The target is a GTP-binding protein from Bacillota.

Target sequence: RHHHHDHGEDCTCGCHDHEHHHHHHADEVFTSWGMETIVPVTRDQLEDILKRLADTKEFGDVLRAKGMLPTENPGEWLYFDLVPQQYEIRQGRPDYTGKVCVIGASLKEEELNSLFGRG

Starting nanobody, numbered sequentially along the chain: QVQLQESGGGLVQAGGSLRLSCAKSGRTYRTYAMGWFRQAPGKEREFVAAINWSNDRTNYADSVKGRFTILRDKGMNTAYLQMNSLEPEDTAVYYCAASAKREGGSRIEAFWGQGTQVTVSS

Modelled complex:
Amino acid sequence: RHHHHDHGEDCTCGCHDHEHHHHHHADEVFTSWGMETIVPVTRDQLEDILKRLADTKEFGDVLRAKGMLPTENPGEWLYFDLVPQQYEIRQGRPDYTGKVCVIGASLKEEELNSLFGRG
Amino acid sequence: QVQLQESGGGLVQAGGSLRLSCAKSGRTYRTYAMGWFRQAPGKEREFVAAINWSNDRTNYADSVKGRFTILRDKGMNTAYLQMNSLEPEDTAVYYCAASAKREGGSRIEAFWGQGTQVTVSS
């Protein structure tokens, strides 16, 4: 009986100490960007954000994104998953803070900060 | 490094008003947004209001629109929540929250205050 050995929200790991050291072939290096946010989002705003992430290279070569964000409706949070050219948004349960993780190549961190931090 | 100092809670009769304030410390952290969440006994914590630090855009929970106003003083790094027409269902612990990034860092982080009790009696 165990409850907490698996919490698949590890898109933002502060430690990648060993995988990058045998990469003399690392012309496809992937990194992650993440944030915690308190600013709510509307579904329309999130749709616009995700379309820009999935359909353009404005923010780098995005391979995956996921997250959960508060809305102005208490008890409703929006959860999303994104891969190139596709995304899904679903309603889910509240959490303490909004969390977003983006995985990709050549990620543009300040542009991602602005995109998700604006609300 | 970041501390949120809340004040202004208390007991008030229905129909009354209260003003909460929250001052953010942490000179090396740039503020992106500040806001308020609340949690009543036996209920999940819920969003109340937020203000974006760069453009003053505000967001309000549907249950408080028209009654609550969030404001900020950029120079004092302080957010205020003016709560009017208070009702018993507004009774909760109110938590100040901030999103901020350390200078030289890459991540926007969330910070939370200790909470202040607001009690609305009928």

All structures and binding effects described here were predicted by computation, and none was measured.

The first variant carried the swap I108T in the binder's CDR3, where Ile108 rested against target Met35 and Asn113 and shared a backbone hydrogen bond with target Glu36. Computed binding went down relative to the starting design, which remained the running best. Threonine kept the Met35 and Glu36 contacts but hydrogen-bonded to Asn113 instead of packing against it, apparently a poor trade.

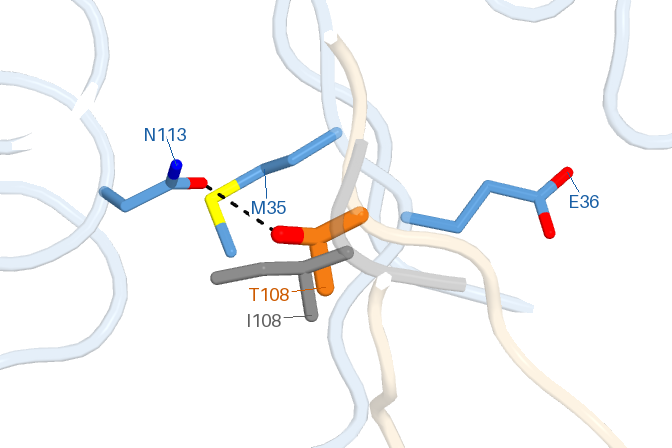
I108T is shown with the old side chain in gray, the new one in orange, and target Met35, Glu36 and Asn113 in blue. In every panel, a dashed line is a polar contact in that particular model; a bond that most other predictions lack is treated as absent in the text.

E109R changed the next CDR3 residue, a glutamate that only grazed target Glu36. The swap was predicted to stabilize the complex and was carried forward. Arginine also made little contact, though binder Trp112 gained a hydrogen bond to target Thr97. Reversing a negative charge near Glu36 probably helped, since charges interact without having to touch.

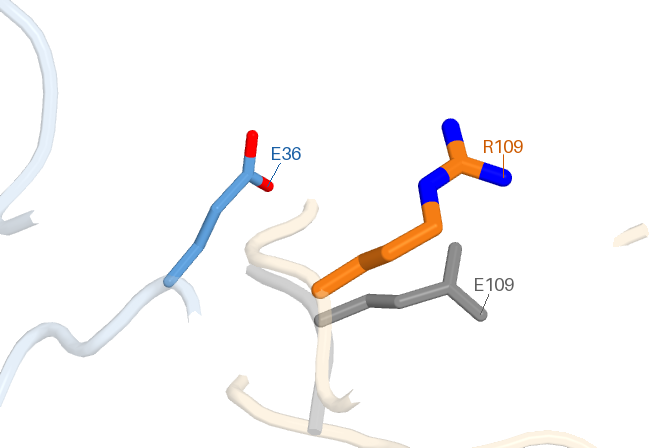
E109R is shown beside target Glu36.

On this new running best, R107H replaced a CDR3 arginine that brushed target Gly34. The modelled interaction got weaker. Histidine packed against Gly34 and contacts appeared elsewhere, but binder Asp62 lost its backbone hydrogen bond with target Glu72. Histidine is mostly neutral, so the missing positive charge may have mattered against this acidic target.

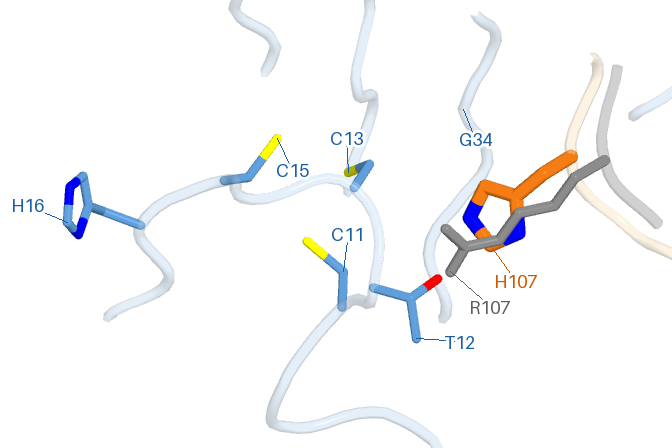
R107H is shown with target Cys11, Cys15, His16 and Gly34.

Ala110, also in CDR3, hydrogen-bonded through its backbone to target Glu36. With A110P, computed binding stayed about level, and alanine was retained. Proline, which has no backbone NH, lost that bond and lay against target Glu36 and Ile38. The binder shifted, gaining contacts around target Glu110, Asn113 and Gly117 that may have offset losses elsewhere.

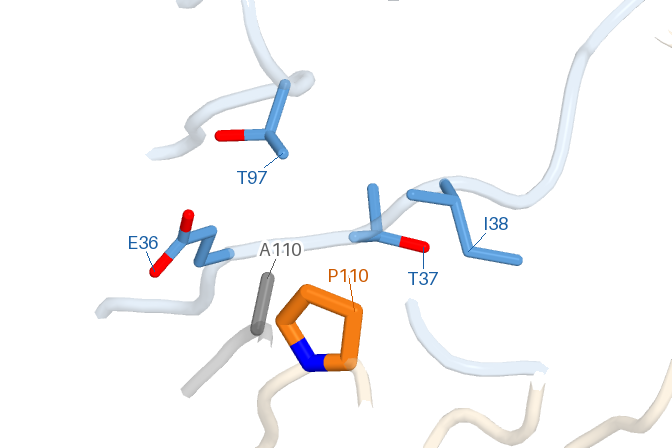
A110P is shown among target Glu36, Thr37, Ile38 and Thr97.

G35D altered a CDR1 glycine in faint contact with target Ile38. It was expected to reduce affinity sharply. No reliable binding arrangement emerged, so the reason is conjecture: a charged side chain may fit badly beside a hydrophobic residue, where it would have to shed water.

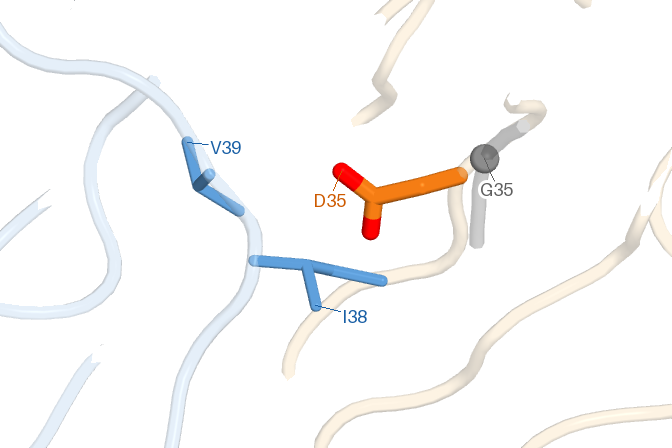
G35D is shown near target Ile38 and Val39.

In CDR2, R57K replaced an arginine that skimmed target Gln45 and Arg118. The modelled interaction was essentially unchanged, and the swap was not kept. Lysine found no lasting partner, suggesting that this position lay at the margin of the interface.

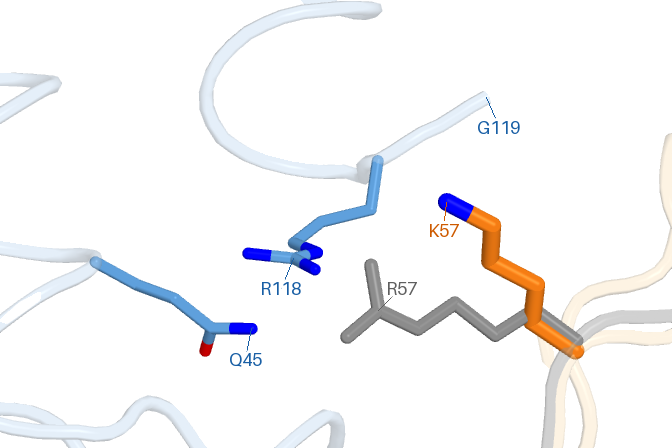
R57K is shown with target Gln45, Arg118 and Gly119.

A50L enlarged a CDR2 alanine that just reached target Pro40. Computed binding went down steeply. Leucine pressed against target Ile38 and Val39, while binder Ala33 lost Ile38 and binder Asp62 and Lys65 lost their bonds to target Glu72. The added bulk probably pushed neighboring surfaces apart.

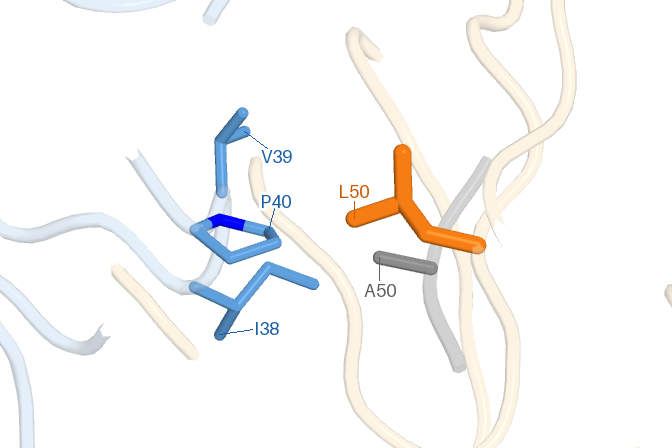
A50L is shown beside target Ile38, Val39 and Pro40.

A110R returned to the CDR3 alanine whose backbone bonded to target Glu36. It was predicted to destabilize the complex severely. Arginine kept that bond, packed against target Glu36, Ile38 and Thr97, and hydrogen-bonded to Thr97. However, binder Trp112 lost its own bond to Thr97, and binder Phe47 and Asp62 lost contacts with target Glu72. Making room for arginine seems to have cost more than it supplied.

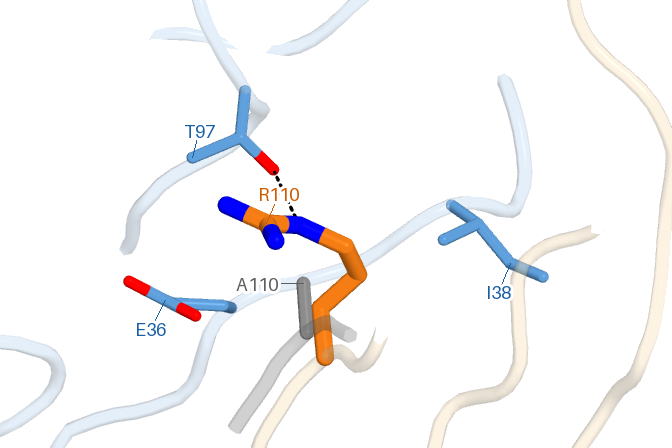
A110R is shown with target Glu36, Ile38 and Thr97.

I108V trimmed one carbon from the isoleucine lying against target Met35 and Asn113. Expected affinity hardly moved, so the running best stood. Valine preserved both contacts and the backbone bond to target Glu36, implying that the extra carbon contributed little.

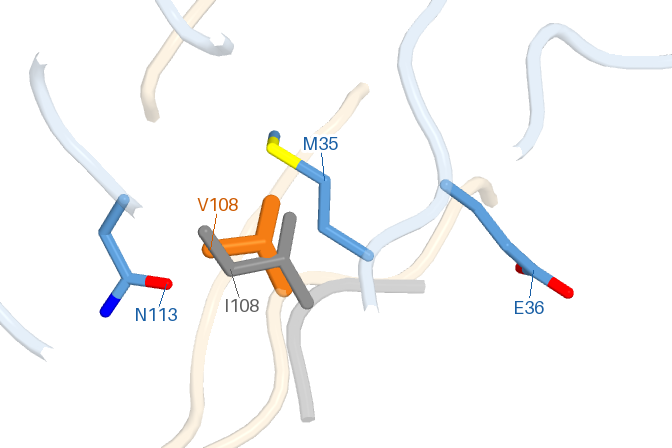
I108V is shown with target Met35, Glu36 and Asn113.

A110V put a branched side chain on the residue whose backbone held target Glu36. The modelled interaction got much weaker. Valine kept the bond and touched target Glu36, Thr37, Ile38 and Thr97, but the hydrogen bonds from binder Asp62 and Trp112 disappeared, as did the contact of binder Glu44 with target Pro94. Even modest outward bulk here apparently disturbed how the framework sat.

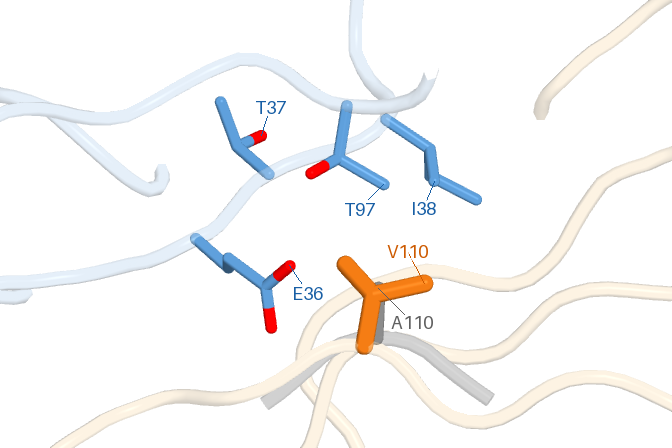
A110V is shown among target Glu36, Thr37, Ile38 and Thr97.

R107Y placed an aromatic ring where arginine had lightly touched target Gly34. Computed binding went down. Tyrosine lay along target Gly34, Met35 and Glu36, and binder Trp112 exchanged its hydrogen bond to target Thr97 for packing. As with histidine, more contact did not seem to make up for the lost charge.

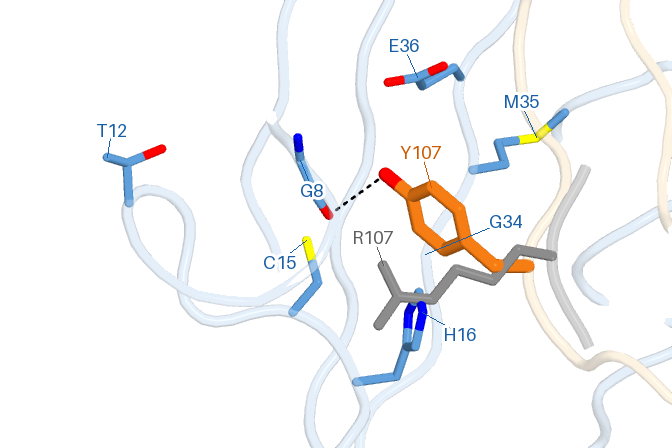
R107Y is shown with target Cys15, His16, Gly34, Met35 and Glu36.

R107E reversed the charge of that same arginine near target Gly34. This variant was expected to reduce affinity greatly. Glutamate made equally little contact, while binder Glu44, Asp62 and Trp112 each lost an interaction. With neutral residues worse than arginine and a negative one worse still, an electrostatic preference is the likely explanation.

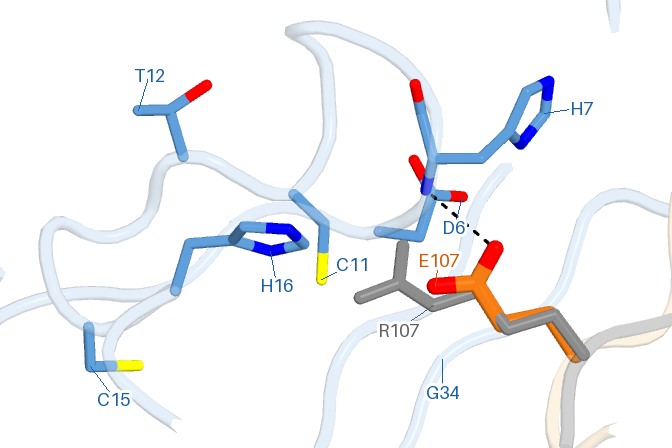
R107E is shown with target Asp6, His7, Cys11, His16 and Gly34.

A110Q introduced a long polar side chain at the alanine bonded through its backbone to target Glu36. Computed binding fell far below that of the running best. The variant could not be placed on the target with confidence. Together with arginine and valine, it suggested a shortage of room, with only proline's compact, tied-back ring tolerated in place of alanine.

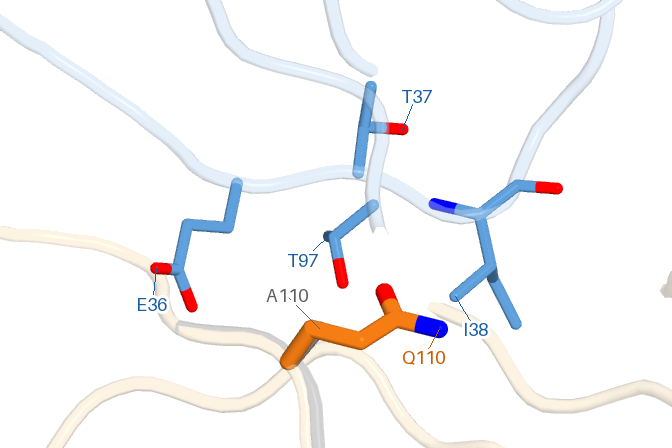
A110Q is laid onto the earlier design's pose, with target Glu36, Thr37, Ile38 and Thr97.

S99L replaced a CDR3 serine that hydrogen-bonded to the backbone of target Ile38. The swap was predicted to destabilize the complex strongly. No trustworthy arrangement was found, but leucine cannot make that side-chain bond and may have covered polar backbone groups without offering them a partner.

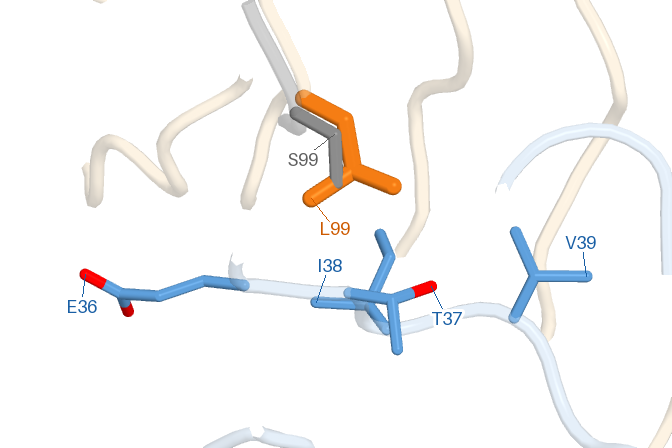
S99L is shown beside target Glu36, Thr37, Ile38 and Val39.

S99R exchanged the same serine, with its bond to target Ile38, for arginine. Again the modelled interaction got far weaker, and the binder's placement was uncertain. Arginine can donate hydrogen bonds, so its length or charge was the more likely obstacle.

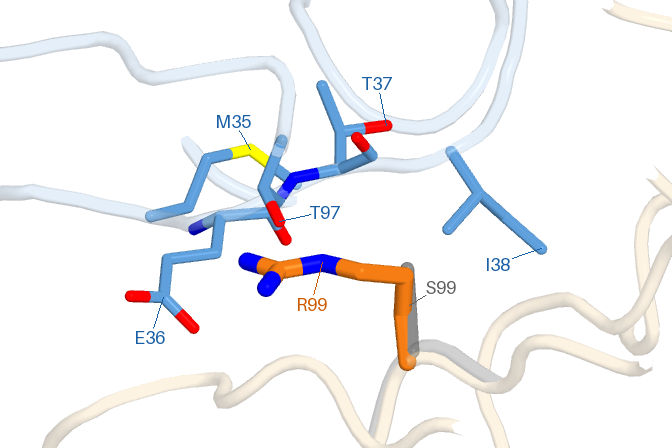
S99R is laid onto the earlier design's pose, with target Met35, Glu36, Thr37, Ile38 and Thr97.

I108L moved the branch point of the side chain resting on target Met35 and Asn113. It was expected to reduce affinity. Leucine kept Met35 and the backbone bond to target Glu36 but lost Asn113, and binder Ala33 came away from target Ile38. Like threonine, it seems to have given up the Asn113 packing for too little in return.

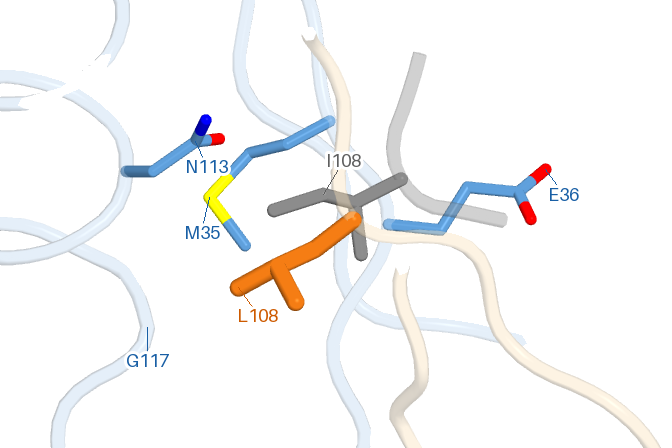
I108L is shown with target Met35, Glu36, Asn113 and Gly117.

I108R put a long, charged side chain at that same site against target Met35 and Asn113. Computed binding went up, making E109R+I108R the running best. Arginine also lost the Asn113 packing, but it kept Met35 and the Glu36 bond and reached the backbone of target Gly119 with a new hydrogen bond. Nearby, the backbone of binder Ser106 bonded to target Trp33 and Asn113, and binder Arg107 settled against target Gly34. Arg108's stem probably stood in for isoleucine while its tip added a polar contact.

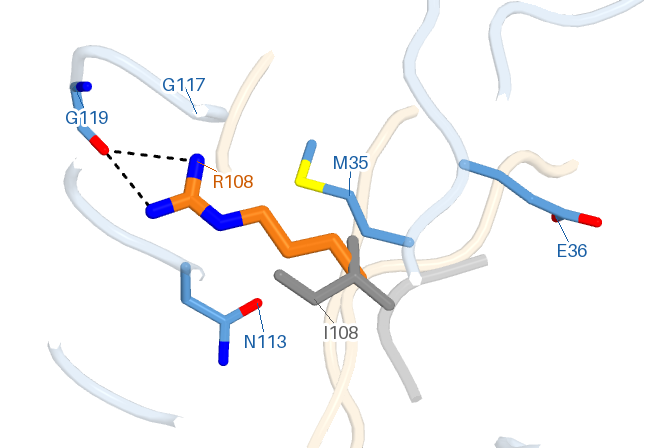
I108R is shown with target Met35, Glu36, Asn113, Gly117 and Gly119.

S99Q was made on this running best, in which Ser99 only grazed target Glu36 and Ile38. The swap was expected to enhance affinity and was kept. Glutamine hydrogen-bonded to the Glu36 backbone and to target Thr37, against which it also packed. Binder Trp112 gained contact with target Tyr96, although Ser106 lost its new bonds. A neutral amide plausibly suited this strand better than leucine or arginine, though those were tried without Arg108.

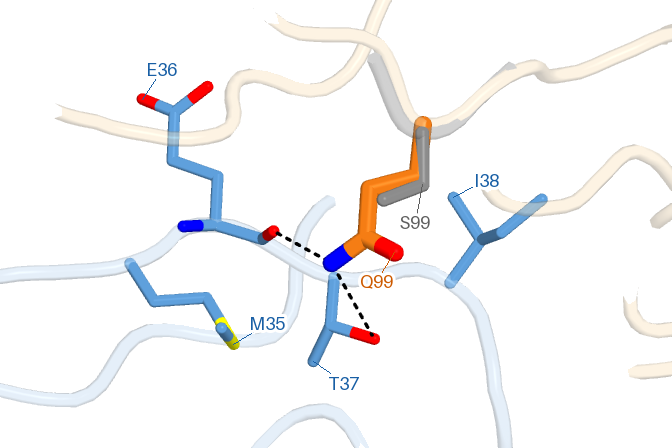
S99Q is shown beside target Met35, Glu36, Thr37 and Ile38.

The best design overall was S99Q+I108R+E109R, with computed binding far above that of the start and a confidently predicted interface.

Final sequence: QVQLQESGGGLVQAGGSLRLSCAKSGRTYRTYAMGWFRQAPGKEREFVAAINWSNDRTNYADSVKGRFTILRDKGMNTAYLQMNSLEPEDTAVYYCAAQAKREGGSRRRAFWGQGTQVTVSS

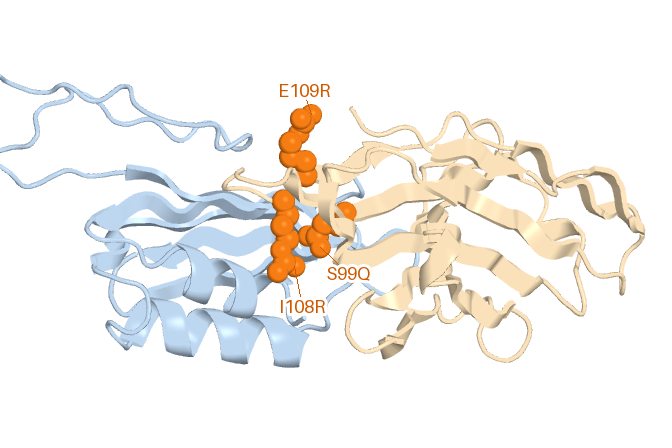
The final complex is shown with the target in pale blue, the binder in pale orange, and the side chains changed by S99Q+I108R+E109R as orange spheres.

The predictions favor a binder whose CDR3 follows the target strand from Gly34 to Thr37, with binder positions 108 and 110 holding target Glu36 through their backbones. They favor glutamine at 99 to hydrogen-bond with that strand, arginine at 108 to cover target Met35 and reach Gly119, and positive charge at 107 and 109.

They also favor preserving the surrounding contacts. Binder Ala33, Phe37, Ala97 and Trp112 gave target Ile38 a hydrophobic seat, binder Phe47, Asn59 and Lys65 engaged target Glu72, and binder Arg45 and Trp112 met target Tyr96. Small residues were preferred at binder positions 35, 50 and 110. The swaps to avoid, by these predictions, are added bulk at those sites (proline at 110 excepted), loss of positive charge at 107, leucine or arginine at 99, and threonine or leucine at 108. Extra local contact often came with weaker computed binding when established contacts were lost elsewhere.